Side-chain preferences of a minibinder against spermine/spermidine acetyltransferase

The starting design was a 69-residue minibinder that laid one strand and one helix against a gammaproteobacterial spermine/spermidine acetyltransferase. All structures and outcomes here come from computational prediction, and none was measured in an assay.

Target sequence: MSEIVVRHVETTDAQALQQLYSQPALYRDTLHLPLQSIELWQRRLAEQPPGMHNLVACLDGQLVGQLAVELNQRVRRRHVATFGLGVDSRYQGQGIGSSLMQAMIDICDSWAAIERIELTVFTDNQAAIALYRKFGFEIEGTSRRYAMRDGVLVDAYHMARFRSAQANGDA

Starting design: DFEVRYGDATMRVRDGRARLSAKGYDDPEARRLIARFEREFAEAGPLSRDDQLAFFFRFNQALRRARAR

The predicted pose of the binder on its target:
Amino acid sequence: MSEIVVRHVETTDAQALQQLYSQPALYRDTLHLPLQSIELWQRRLAEQPPGMHNLVACLDGQLVGQLAVELNQRVRRRHVATFGLGVDSRYQGQGIGSSLMQAMIDICDSWAAIERIELTVFTDNQAAIALYRKFGFEIEGTSRRYAMRDGVLVDAYHMARFRSAQANGDA
Amino acid sequence: DFEVRYGDATMRVRDGRARLSAKGYDDPEARRLIARFEREFAEAGPLSRDDQLAFFFRFNQALRRARAR
């Protein structure tokens, strides 16, 4: 029997997050640089911007996933959230990414009055794109030469999900 | 086969059945809600892990809505 725990990040998670994002499969598919220090992660956790919420997923006590969601603080965009997701590649297919996505959507839809959730994903990240489509995200556009990855420029999709487009419950 | 915890709620899935619990939800309405969701899980037939997680989060929402009143 395996146990997934989804919870808010704690400052003591800095070392585990550094280890998670030290993996090539994770930093290559995000905007994280390789070789980030534990101290950088400690500072990030201590000094989060307004509207930032960090969720982690632990499998049998090991931190194996992280989702950072930022609730937009501009008056005209307070209905918008943006997020990033990282899941340990050795634990894919076990519901880690899905549990984090569900928790984010719960926060956005039920507590933060978010209508639009948006993200940016590299166009060759097929697993992430498939996950996002399962949760109702659709591609709205493409940015060419969006980021540098190991000496090569990569493109990114911009995807979004609308709360009002989901077949949610009662009136 | 697995267990998931979020906030005050836990779901344990074994042999196609779910056992739901919620810390601090001991009133009769909460117990009725738990029993209803456990019954619905059993009646749904085989669910993928993603659908089981979606089910759990709907349960969590229902619990919070019941308490907010």

The binder's first strand paired with the target's N-terminal strand, E3 and R5 making backbone hydrogen bonds along target S2, I4 and V6, while binder Y6 reached across to a target helix. The binder's second helix presented R49, D50, L53, F57, Q61 and R64, mostly to the stretch from target Q94 to W111. Each mutant was built on the incumbent, the best design up to that point.

R49N shortened an arginine on the second helix that hydrogen-bonded to the backbone of target Q94. It was predicted to bind far worse, and the binder could no longer be placed reliably. Asparagine probably lacked the reach for that backbone.

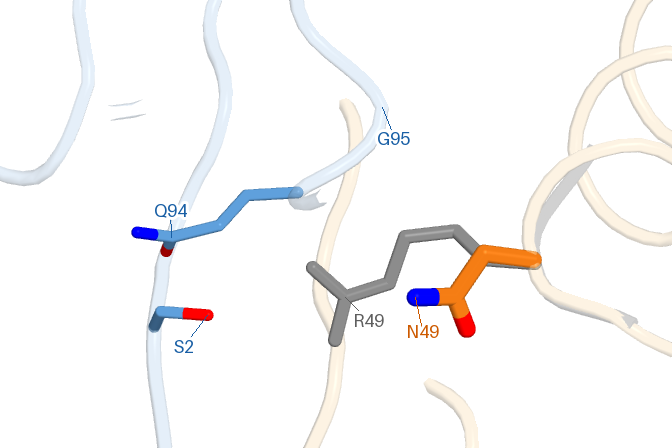
R49N laid onto the earlier design's pose, with the old side chain in gray, the new one in orange, and target S2, Q94 and G95 in blue. Throughout, dashed lines are the polar contacts of just the one model drawn; the text counts only contacts that most of the models share.

R5E reversed the charge of a strand residue that paired with target I4 and V6 and rested against target V5. The calculation strongly disfavored it and gave no trustworthy binding mode. A plausible cause was the extra carboxylate near target E3.

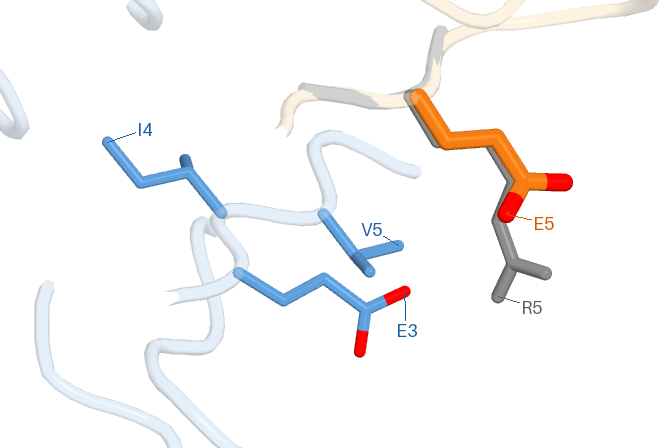
R5E superimposed on the earlier pose, with target E3, I4 and V5.

E3V replaced a binder glutamate that paired with target S2 and I4 and lay against the target's own E3. Predicted affinity increased greatly, and this mutant became the incumbent. Valine kept the backbone bonds and packed against target M1 and E3, and binder R5 now leaned on that glutamate too. Relief of charge repulsion was the likely reason, perhaps helped by valine's preference for strands.

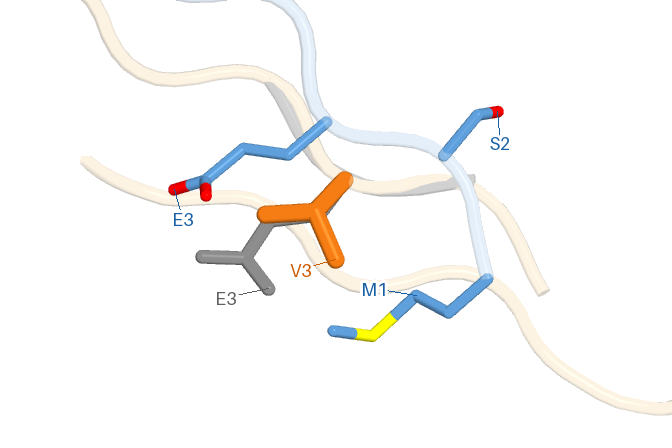
E3V beside target M1, S2 and E3.

R49Q put glutamine in place of the arginine bonded to the backbone of target Q94. The mutation was predicted to diminish binding. Glutamine still reached that backbone and also bonded to that of target G95, so I suspect that arginine's charge or length contributed something beyond the hydrogen bond.

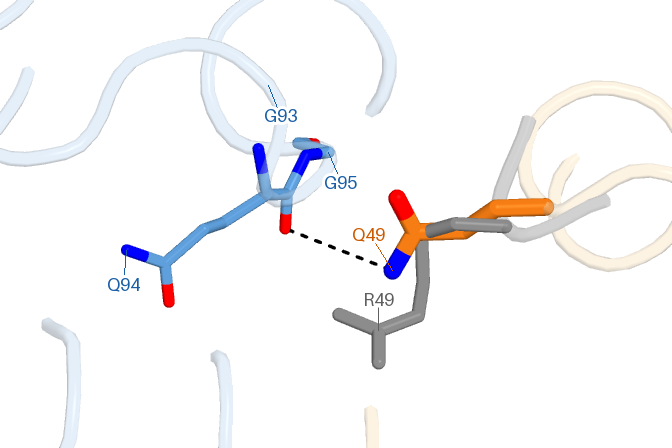
R49Q with target G93, Q94 and G95.

R5D removed an arginine that, in this incumbent, packed against target E3 and V5 and formed a salt bridge with the glutamate. It was predicted to be strongly deleterious. The strand pairing and the contact with target V5 survived, but the salt bridge gave way to two neighboring negative charges, which pointed to electrostatics as the cause.

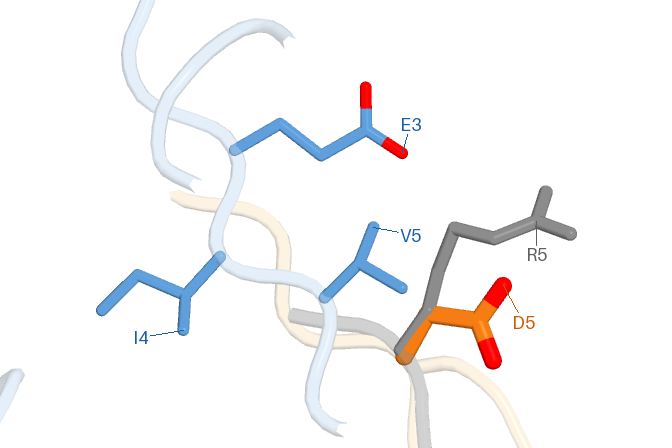
R5D with target E3, I4 and V5.

V3R and Y6K were made together, changing the valine against target M1 and E3 and the tyrosine that lay on target V6, A103 and D106 and hydrogen-bonded to the aspartate. Predicted affinity decreased sharply. No dependable complex emerged, so the loss could not be divided between the mutations, although positive charge near these acidic target residues was evidently not enough.

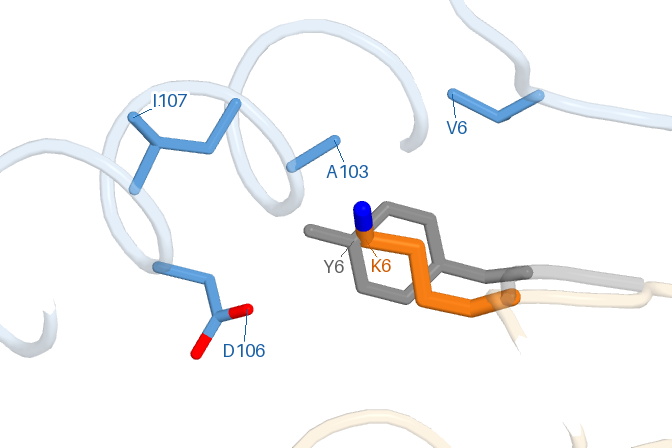
Y6K in the double mutant, overlaid on the earlier pose, with target V6, A103, D106 and I107.

R64L exchanged an arginine that formed a salt bridge with target D106 and touched target W111. The mutant was predicted to bind worse. Leucine retained the tryptophan contact, but target D106 lost both the salt bridge and its hydrogen bond from binder Y6. Leaving that carboxylate without its partners probably accounted for the cost.

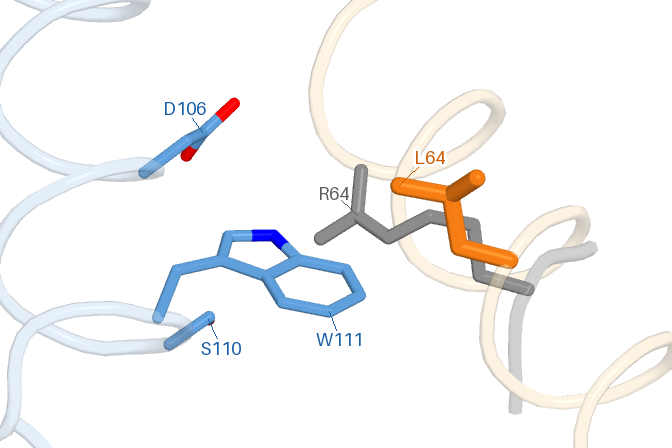
R64L near target D106, S110 and W111.

Y6R changed only the tyrosine lying across target V6, A103 and D106. It was heavily disfavored by the calculation, and the binder's position became uncertain. Arginine could in principle pair with the aspartate, but its flexible, charged side chain was probably a poor substitute for a ring on this partly nonpolar patch.

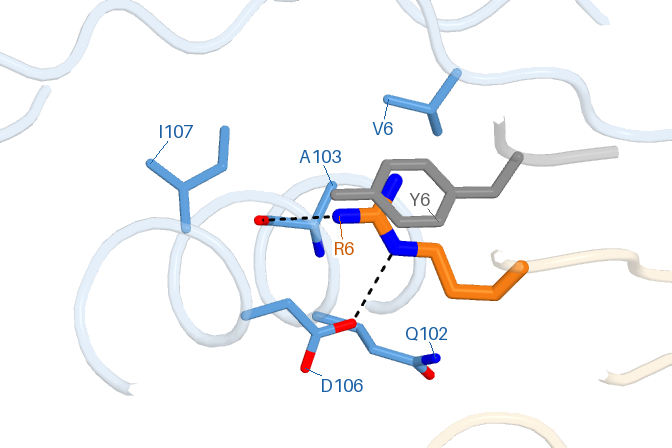
Y6R with target V6, Q102, A103, D106 and I107.

R5D and Y6Q together replaced the arginine paired with target E3 and the tyrosine bonded to target D106. The pair was predicted to diminish binding severely, leaving no reliable pose to inspect. R5D had been very costly alone, so this said little about the glutamine.

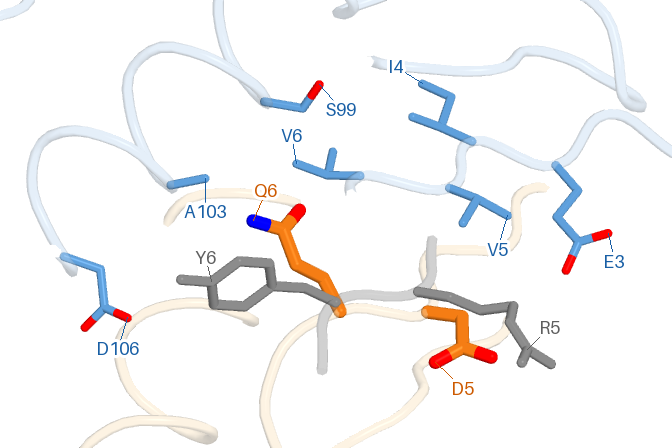
R5D and Y6Q laid onto the earlier pose, with target E3, I4, V5, V6, S99, A103 and D106.

R5W with Y6N placed an indole where arginine had met target E3 and V5, and a small amide where tyrosine had covered target V6 and A103. The mutant was predicted to bind far worse and had no well-defined placement. Losing both a favorable charge and the tyrosine's packing could explain this, though neither mutation was tested alone.

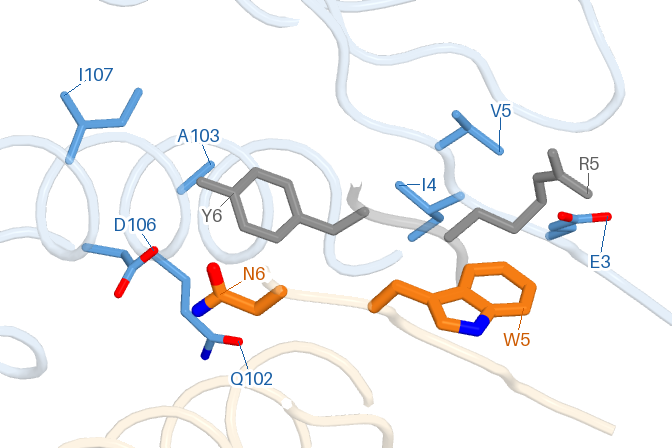
R5W and Y6N with target E3, I4, V5, Q102, A103, D106 and I107.

R14E and R64K changed a second-strand arginine with no consistent target contact and the helical arginine that met target D106 and W111. The calculation favored the pair, and both were carried forward. Binder E14 packed against target M1 and binder V4 against target I4, while K64 only grazed target W111 and made no salt bridge. Binder D1 also lost its backbone bond to target S2, and L53 its contact with target S99. These mixed changes did not reveal which mutation supplied the gain.

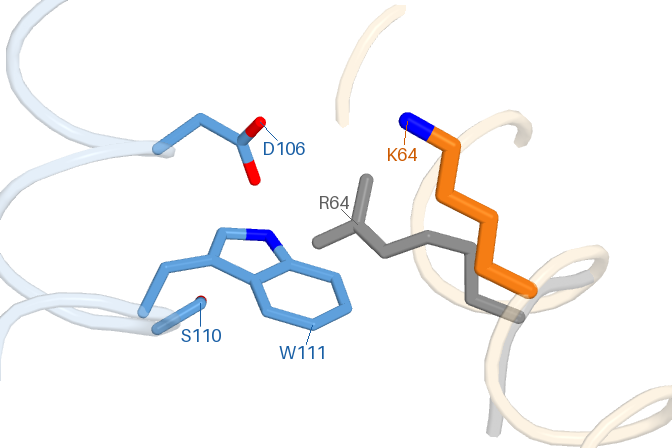
R64K in the double mutant, with target D106, S110 and W111.

Y6W enlarged the ring that sat on target V6 and A103 and bonded to target D106. Predicted affinity decreased steeply. Yet tryptophan kept those interactions and added target L55 and I107, and binder K64 gained a salt bridge to target D106. The contacts hardly explained the result, although binder V4 lost touch with target I4, a hint that the larger ring may have disturbed the neighboring strand.

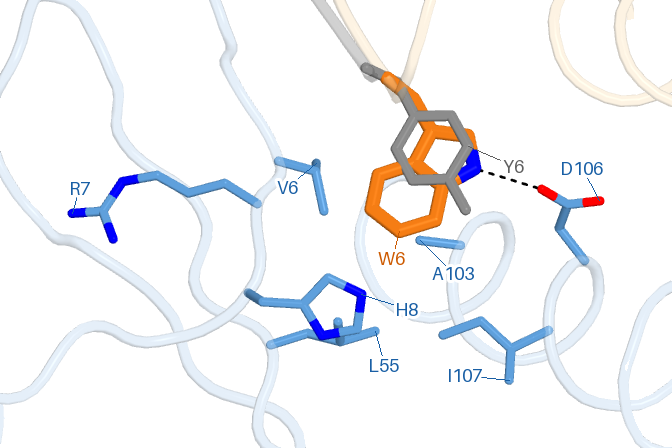
Y6W among target V6, R7, H8, L55, A103, D106 and I107.

K64F substituted an aromatic ring for the lysine that brushed target W111. It was predicted to be deleterious, even though phenylalanine did pack against the tryptophan. Together with R64L, this suggested that a positive charge in the vicinity of target D106 was worth more than hydrophobic contact here.

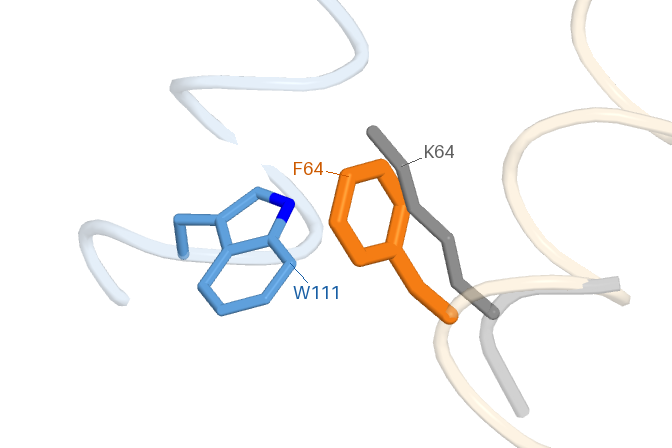
K64F beside target W111.

L53I moved the branch point of a second-helix side chain that now rested only on target G95. It was predicted to boost binding and gave the new incumbent. Isoleucine touched both target G95 and S99, while binder R49 gained packing against target G95 and binder D50 against target S98. Its shape seemed to seat this part of the helix more snugly against these small residues.

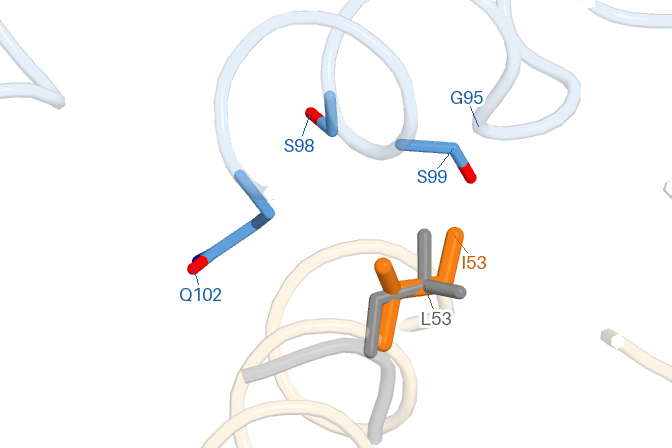
L53I with target G95, S98, S99 and Q102.

I53V trimmed one carbon from the isoleucine spanning target G95 and S99. The mutant was predicted to bind much worse. Valine held on to target S99, but neither it nor binder R49 packed against target G95. Branching at the beta carbon was apparently insufficient without the length to reach the glycine.

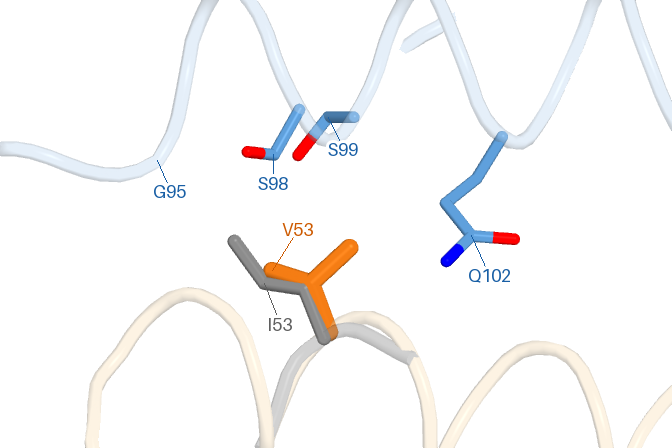
I53V with target G95, S98, S99 and Q102.

F2S took away a first-strand phenylalanine that made only glancing contact with target M1, S2 and I4. The calculation disfavored it. Serine skimmed just target S2, binder V3 and E14 lost target M1, and R49 lost its hydrogen bond to target Q94. Such scattered effects suggested that the ring helped hold the binder in shape.

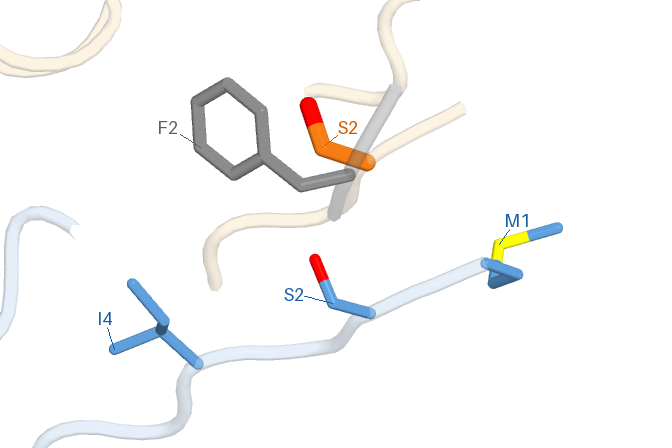
F2S near target M1, S2 and I4.

G7A added a methyl group to a loop glycine in marginal contact with target V6. Predicted affinity decreased. Alanine was just as marginal, while binder E14 slipped off target M1 and R49 off target G95. Nothing local explained this, though the loop may have needed a backbone conformation that glycine adopts more easily.

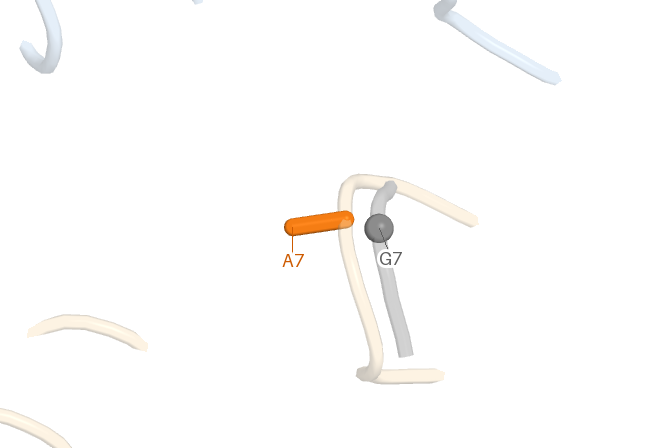
G7A, with no target residue close enough to be drawn.

E14S shortened the second-strand glutamate lying against target M1. It was predicted to be about neutral, and the incumbent kept its glutamate. Serine made no persistent target contact. Binder D1 and F2 gained contacts with target S2 and I4, respectively, while R49 lost packing against target Q94 and G95. The glutamate's contact with the methionine therefore looked dispensable.

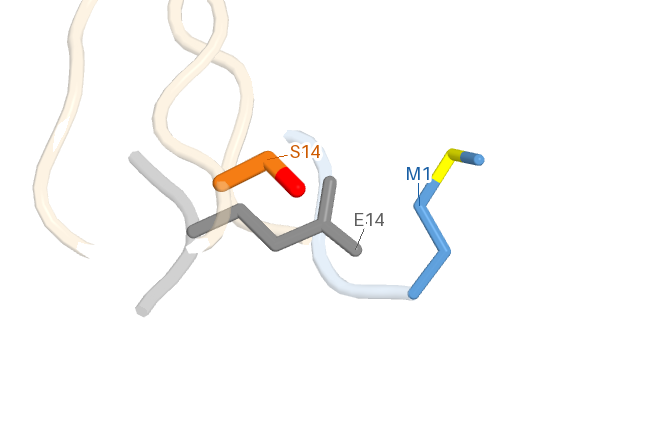
E14S with target M1.

A54N introduced an amide at a second-helix alanine that scarcely reached target Q102. It was predicted to diminish binding. Asparagine formed a hydrogen bond to that glutamine, but binder R49 and D50 lost their packing against target G95 and S98. Those contacts had arrived with L53I, so the new bond may have come at the expense of the helix's close fit.

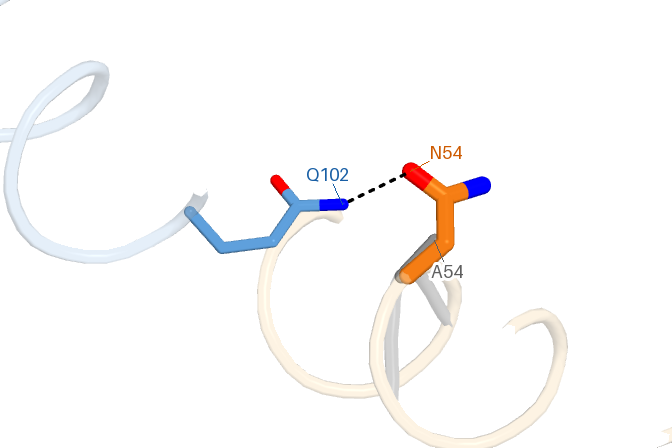
A54N beside target Q102.

The best design overall carried E3V, R14E, L53I and R64K. It was predicted to bind far better than the starting design, and its interface was modelled with confidence.

Final design: DFVVRYGDATMRVEDGRARLSAKGYDDPEARRLIARFEREFAEAGPLSRDDQIAFFFRFNQALKRARAR

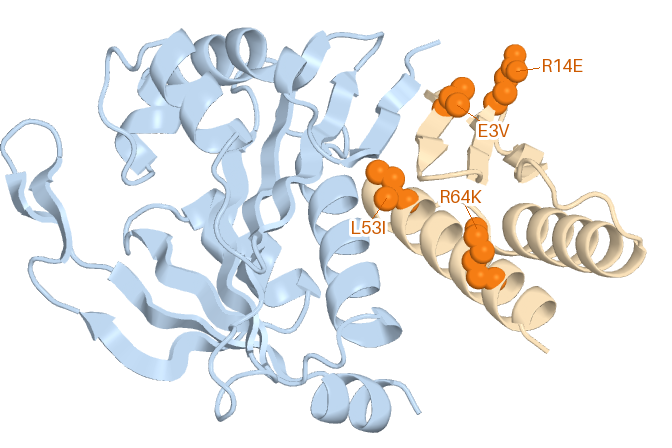
The whole final complex, with the target in pale blue, the binder in pale orange, and the side chains that differ from the start as orange spheres.

Taken together, the predictions favored a binder that paired with the target's N-terminal strand and fitted a helix closely against the adjacent loop and helix. On the binder's strand they favored valine at position 3 and arginine at 5, with acidic residues at either position best avoided, probably because of target E3. Tyrosine was preferred at 6, covering target V6 and A103 and bonding to target D106, and even tryptophan was a poor replacement. Binder F2 and G7 were worth keeping despite their slight contact.

On the binder's helix, the predictions favored arginine over amides at 49, against the backbone of target Q94, and isoleucine at 53, over target G95 and S99. Alanine was preferred to asparagine at 54, and a positive side chain to a hydrophobic one at 64, whereas position 14 on the second strand accepted glutamate or serine. Binder D50 against target S98 and K134, F57 against target Q102 and A103, and Q61 against target S110 also carried the modelled interface, but were never varied. Extra bulk or an extra hydrogen bond was generally not favored when existing packing was lost along the way.